Biochemist: How does a helical minibinder grip a surface where hydrophobic side chains lie among polar and positively charged ones? That is the problem at this site on a CRM domain-containing protein.

The target is: MSLTSKQRAFLNSQAHTLKPIIQIGKNGLNDQIKTSVRQALDARELIKVTLLQNTDENIHEVAEILEEEIGVDTVQKIGRILILFKQSSKKENRKISKKVKEI

The starting binder is: SPNEVRPLTPEERRVVEEYAREFRELAREYRELIARDPGNRDLRDNAEEVEYQAGMAEELLRGGASPLSLEIYRGSYLLTAELAREEVARALQ

The two are predicted to dock like this:
Amino acid sequence: MSLTSKQRAFLNSQAHTLKPIIQIGKNGLNDQIKTSVRQALDARELIKVTLLQNTDENIHEVAEILEEEIGVDTVQKIGRILILFKQSSKKENRKISKKVKEI
Amino acid sequence: SPNEVRPLTPEERRVVEEYAREFRELAREYRELIARDPGNRDLRDNAEEVEYQAGMAEELLRGGASPLSLEIYRGSYLLTAELAREEVARALQ
């Protein structure tokens, strides 16, 4: 299910104060990074990912792979920042996704 | 009612007009960068995003908004503008 424009704006507003917790550097989008993304989204539902200056990765390709392999929603991708959302598999962690449904 | 759409107050209008102006300036800067690097898909997509945000702000000025919508869009505008300004500044170095 795709996010509506208002739901995306809501997620952007929630992400504004987040610290990036995953960084993609010289080793690119490897299996360890993908595992970290899965675990972080399951715990937090909304994360900020940074592509470091030394990466050769293209932000569009990173987002596409994560969408295809992990089922994330890409909320925003500008410059070196990628903002990702996914409803948690754990009901007790569904804080943000519950609010998204209310939008 | 936080969900009731109404005309913007004068102060809300001033703030939303500032957002629209900022995003139009960013769009102009992106177009300059694109002219220097026309194959860069990231710059084109980001120009479209800031242009979209300017258009949304202009729609709020014309049609009003609910207080809840204004809070949501303000946060989104702050994030988008921050990221776009950083990208433009980095590209000009």
């Amino acid at each position: 299910m795709s996010l509506t424009s208002k739901q995306r704006a809501f997620l952007n507003s929630q992400a504004h104060t987040l610290k990036p917790i995953i960084q993609i550097g010289k080793n690119g989008l490897n299996d360890q990074i993908k595992t970290s993304v899965r675990q972080a989204l399951d715990a937090r539902e909304l994360i900020k990912v940074t592509l470091l200056q030394n990466t050769d990765e293209n932000i569009h390709e990173v987002a596409e792979i994560l969408e295809e392999e992990i089922g994330v929603d890409t909320v925003q991708k500008i410059g070196r920042i990628l903002i990702l959302f996914k409803q948690s598999s754990k009901k007790e962690n569904r804080k943000i996704s519950k609010k998204v449904k209310e939008i | 009612s936080p969900n009731e759409v109404r005309p913007l107050t004068p102060e809300e209008r001033r703030v939303v007009e500032e957002y629209a102006r900022e995003f139009r300036e960013l769009a102009r800067e992106y177009r300059e960068l694109i002219a220097r690097d026309p194959g860069n898909r990231d710059l084109r997509d980001n120009a479209e995003e800031v242009e979209y945000q300017a258009g949304m702000a202009e729609e709020l000025l014309r049609g009003g908004a609910s207080p809840l919508s204004l809070e949501i869009y303000r946060g989104s505008y702050l994030l988008t503008a921050e990221l776009a300004r950083e990208e433009v500044a980095r590209a000009l170095q």

Structural biologist: It has to cover the nonpolar patches while leaving polar groups with partners or water. All structures here are computed rather than measured, and each outcome reflects how a structure prediction model rates that variant's interface.

Biochemist: What does Glu87→Pro do in the binder's third helix?

Structural biologist: Glu87 rests against Gly79 in a target loop. The edit is predicted to be strongly deleterious, leaving no reliable binding pose. Proline lacks a backbone NH and probably distorts the helix.

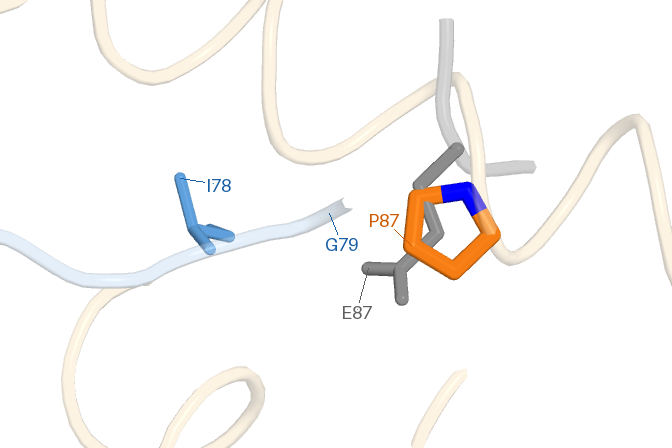
Glu87→Pro near target Ile78 and Gly79, with the old side chain gray, the new one orange and target residues blue. In every panel, a dashed line is a polar contact in that particular model; some don't hold up in repeat predictions, and the text doesn't count them.

Biochemist: And Asp42→Ser, in the second helix?

Structural biologist: Asp42 grazes target Asn58, Ile59 and His60. The modelled interface deteriorates. Serine brushes only the latter two, while binder Arg41 gains contact with target His60 and a salt bridge to target Glu64. These contacts don't readily explain the decline.

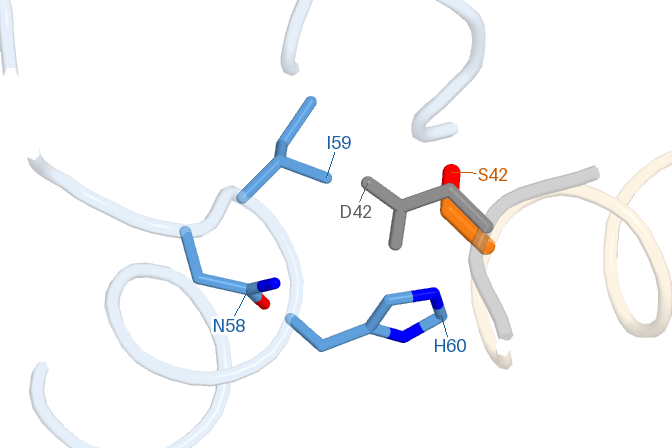
Asp42→Ser beside target Asn58, Ile59 and His60.

Biochemist: What about Glu49→Arg, along the same helix?

Structural biologist: Glu49 forms a salt bridge with target Arg8 and a hydrogen bond with target Gln76. The modelled interface deteriorates sharply, and the binder cannot be placed with confidence. Reversing the charge likely turns attraction to Arg8 into repulsion.

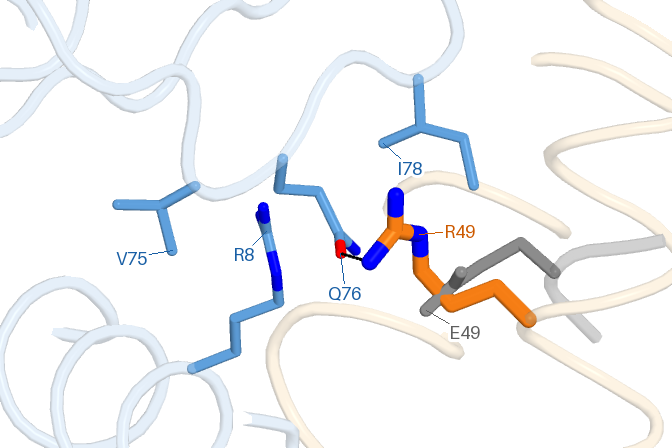
Glu49→Arg with target Arg8, Gln76 and Ile78.

Biochemist: How does Asn46→Trp fare?

Structural biologist: Asn46, also in the second helix, lies against Ile78 on a target strand. Tryptophan is predicted to be highly deleterious. No dependable pose emerges, perhaps because the indole is too large for the space.

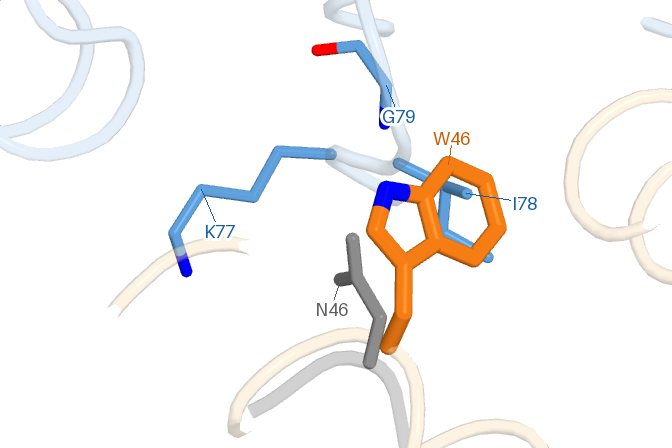
Asn46→Trp, laid onto the earlier design's pose, near target Lys77, Ile78 and Gly79.

Biochemist: And Gly75→Leu, in the third helix?

Structural biologist: Gly75 only skims target Asn12, Ser13 and His16. The edit is predicted to be deleterious. Leucine does settle against Ser13 and His16, but binder Glu49 loses its packing on target Gln76, so the added bulk may shift how the binder sits.

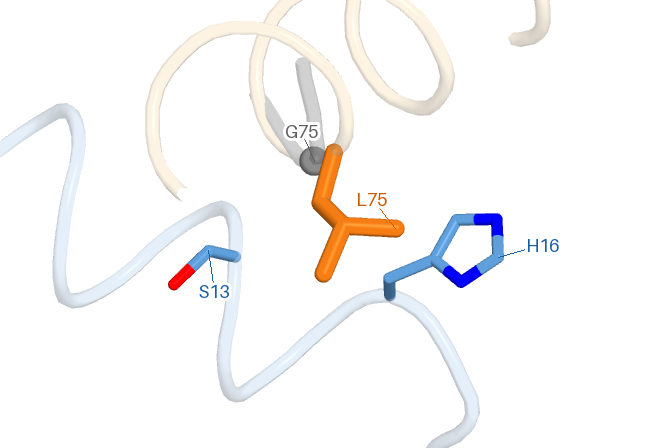
Gly75→Leu beside target Ser13 and His16.

Biochemist: What happens with Leu79→Phe, one turn along?

Structural biologist: Leu79 touches Asn12 and His16 on a target helix and Ile83 on a target strand. The modelled interface improves, and this replaces the start as the working design. Phenylalanine keeps those contacts and reaches target Ala15. Binder Ser76 and Thr80 gain hydrogen bonds to target Asn12, and binder Leu83 meets target Gln76, though binder Glu49 stops packing there. The ring may seat the helix better.

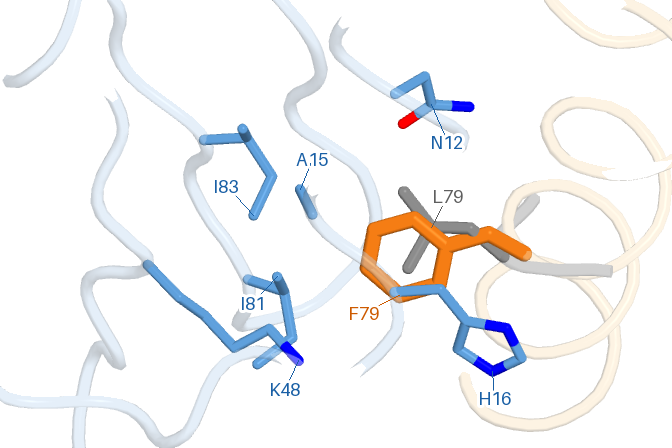
Leu79→Phe among target Asn12, Ala15, His16 and Ile83.

Biochemist: On that background, what does Ser69→Glu do?

Structural biologist: Ser69, early in the third helix, hydrogen-bonds to target Lys6. Glutamate is predicted to be severely deleterious, with no trustworthy pose. Although its charge complements lysine, it may be too long for this spot.

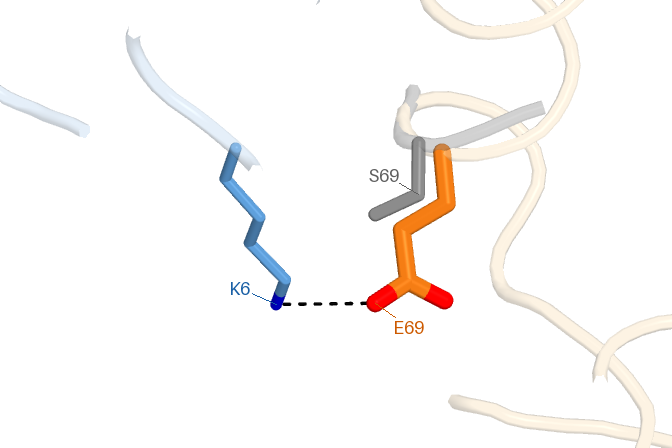
Ser69→Glu next to target Lys6.

Biochemist: And Glu87→Trp?

Structural biologist: In the working design, Glu87 leans on target Ile78 and Gly79. The modelled interface deteriorates greatly, and the binder's placement becomes uncertain. Tryptophan can fit a helix, unlike proline, so its bulk or the lost charge near target Arg80 is the likelier cause.

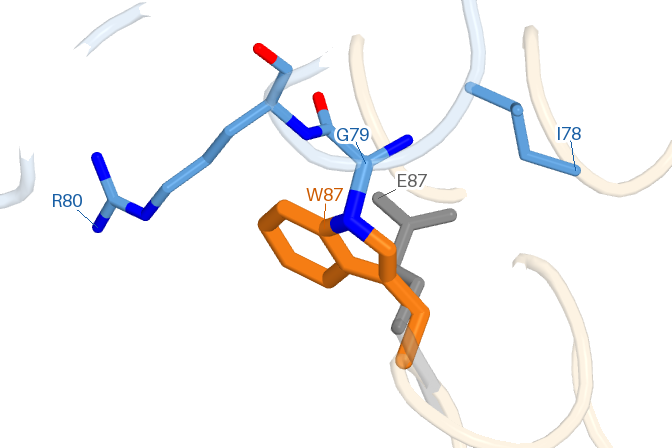
Glu87→Trp near target Ile78, Gly79 and Arg80.

Biochemist: What about Glu82→Tyr, also in the third helix?

Structural biologist: Glu82 touches target His16 and hydrogen-bonds to it. This edit is predicted to be deleterious. Tyrosine finds no lasting target contact, and binder Leu83 parts from target Gln76. Losing the histidine's polar partner plausibly accounts for the cost.

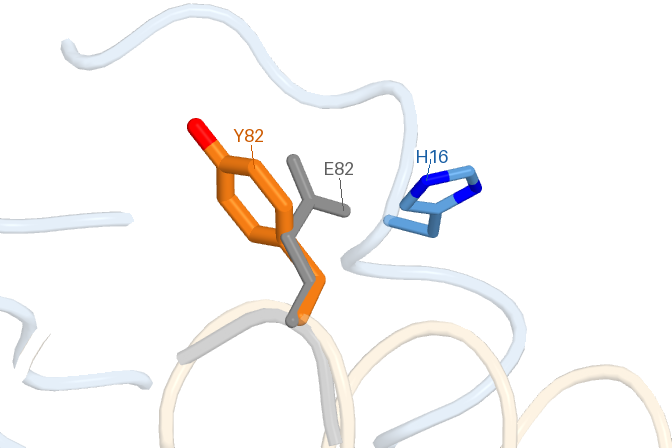
Glu82→Tyr with target His16.

Biochemist: How does Thr80→Val compare?

Structural biologist: From the middle of that helix, Thr80 hydrogen-bonds to both Asn12 and Gln76 of the target. With valine, the modelled interface deteriorates. Both bonds vanish, as do one from binder Asp42 to target Asn58 and one from binder Ser76's backbone to target Asn12, although binder Glu49 gains some packing. Valine is close to threonine in shape, which suggests that the hydroxyl matters.

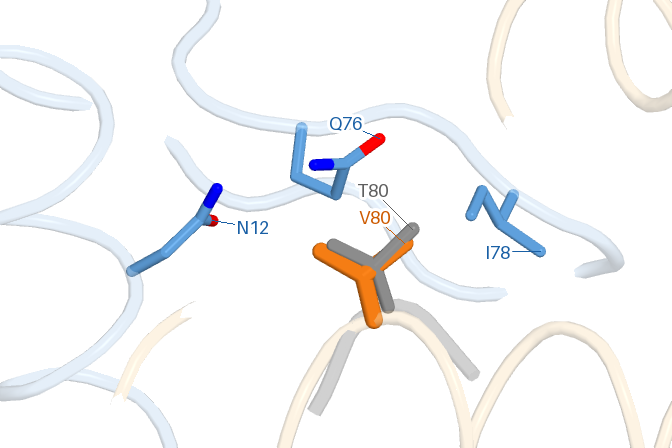
Thr80→Val near target Asn12, Gln76 and Ile78.

Biochemist: And Phe79→Asp?

Structural biologist: Phe79 covers target Asn12, Ala15, His16 and Ile83. Aspartate is predicted to be strongly deleterious, and no convincing complex results. It probably puts a charge where water is scarce, beside Ile83.

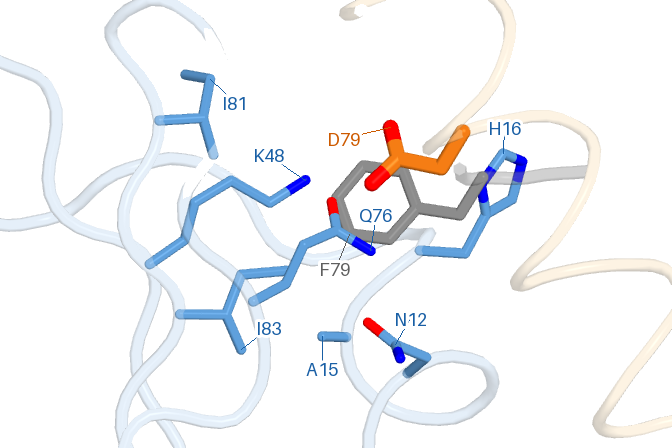
Phe79→Asp among target Asn12, Ala15, His16 and Ile83.

Biochemist: What does Asn46→Ser do?

Structural biologist: Asn46 still sits against target Ile78. The edit is predicted to be beneficial and joins Phe79 in the working design. Serine makes only glancing contact with target Lys77, Ile78 and Gly79. No new bond explains the gain, but together with the tryptophan result it suggests that room is limited.

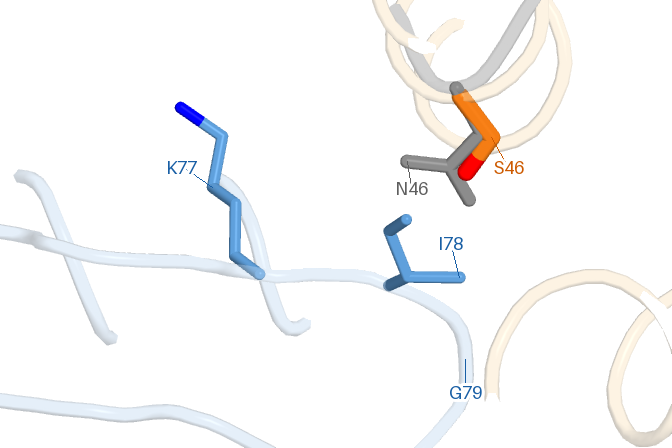
Asn46→Ser beside target Lys77, Ile78 and Gly79.

Biochemist: And Leu83→Val, in the third helix?

Structural biologist: Leu83 nestles against target Ile78 and Ile81. The modelled interface deteriorates steeply. Valine still touches both, but contacts elsewhere rearrange: binder Asp42 gains a salt bridge to target Arg80, while binder Asp45, Ser76 and Leu78 lose interactions with target His60, Asn12 and His16, respectively. The shorter, branched side chain may pull the binder askew.

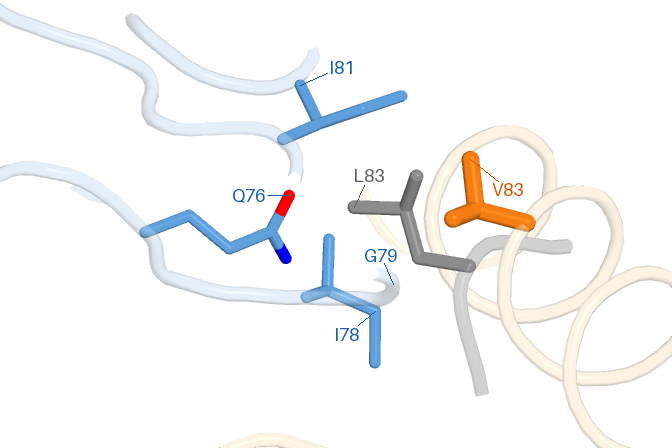
Leu83→Val with target Gln76, Ile78 and Ile81.

Biochemist: What about Leu78→Asn?

Structural biologist: Leu78, on the same helix, lies against target His16. Asparagine is predicted to be deleterious. It scarcely reaches the histidine, so leucine's nonpolar contact with that ring seems useful.

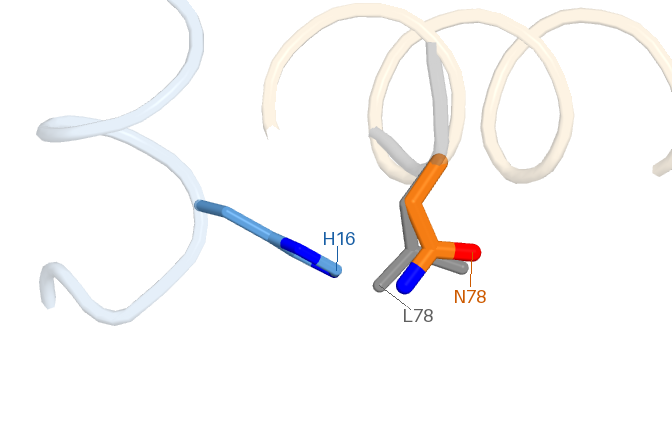
Leu78→Asn next to target His16.

Biochemist: How does Val15→Ala fare?

Structural biologist: Val15, in the binder's first helix, has no persistent target contact. The edit is predicted to be neutral and is not carried forward. Alanine has none either, which probably explains the result, although binder Leu78 loses its packing on target His16.

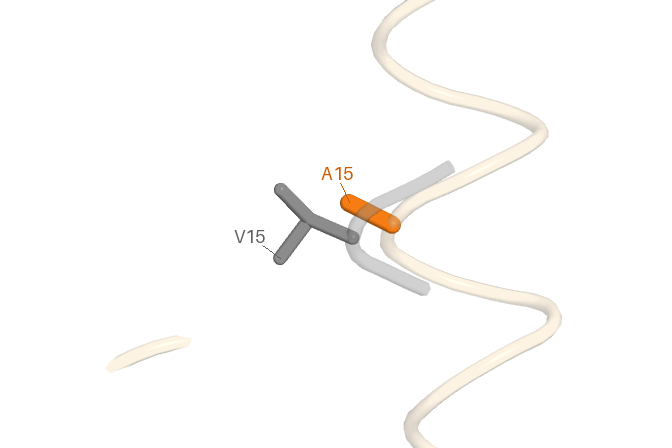
Val15→Ala, with no target residue close enough to be drawn.

Biochemist: And Phe79→Thr?

Structural biologist: The ring again spans target Asn12, Ala15, His16 and Ile83. The modelled interface improves, so Thr79 enters the working design. Threonine keeps only Asn12 as a partner, but hydrogen-bonds to its backbone. Binder Asp42 replaces Asp45 in bonding to target His60, and binder Glu49 and Glu87 gain hydrogen bonds to target Gln76 and the target's Gly79 backbone, respectively. These polar gains apparently outweigh the lost packing.

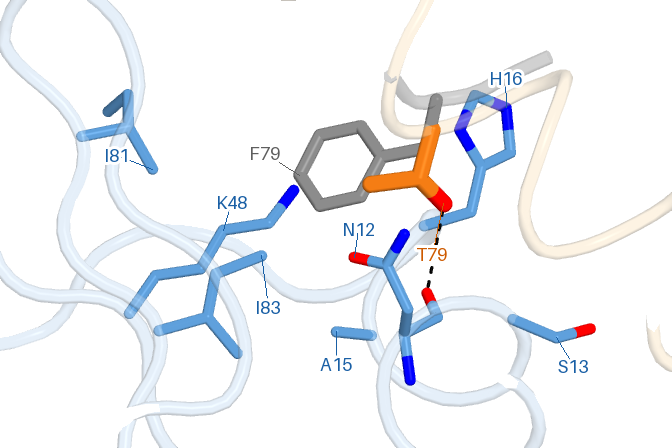
Phe79→Thr among target Asn12, Ala15, His16 and Ile83.

Biochemist: What does Thr79→Asp do?

Structural biologist: Thr79 holds that hydrogen bond to the backbone of target Asn12. The modelled interface deteriorates drastically, with no credible pose. A carboxylate cannot donate a hydrogen bond as the hydroxyl can. Since leucine and phenylalanine are tolerated too, burying a charge is the likelier problem.

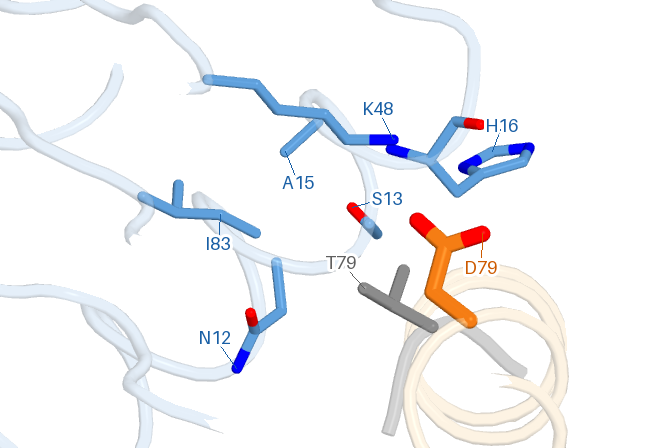
Thr79→Asp near target Asn12, His16, Lys48 and Ile83.

Biochemist: Which design ranks highest overall?

Structural biologist: The one carrying Asn46→Ser and Leu79→Thr relative to the start. Its interface is modelled with confidence and predicted to be far better than the starting one.

Its sequence is: SPNEVRPLTPEERRVVEEYAREFRELAREYRELIARDPGNRDLRDSAEEVEYQAGMAEELLRGGASPLSLEIYRGSYLTTAELAREEVARALQ

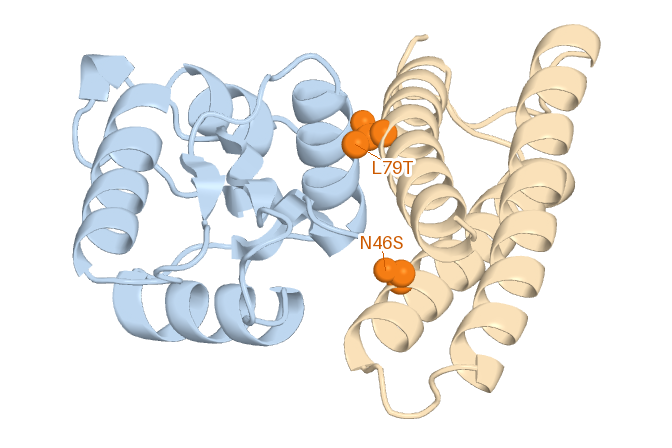
The whole final complex, with the target pale blue, the binder pale orange and side chains that differ from the start as orange spheres.

Biochemist: So what does this target want from a binder?

Structural biologist: The predictions favor a third helix that mixes hydroxyls with leucines. Binder Ser69 bonds to target Lys6, and binder Ser76, Thr79 and Thr80 surround target Asn12. Binder Leu78 covers target His16, and binder Leu83 meets target Ile78 and Ile81. Binder Ile72, which no edit tests, rests on target Ala9 and Phe10.

Around these, the predictions favor acidic side chains with partners: binder Asp42, Glu49, Glu82 and Glu87 face target His60, Arg8, His16 and Gly79, respectively. Binder position 46 does best small, and position 79 accepts a hydrophobic residue but prefers threonine.

They disfavor aspartate at binder position 79, arginine at 49, larger residues at 46, 69 and 75, valine at 80 or 83, and proline or tryptophan at 87.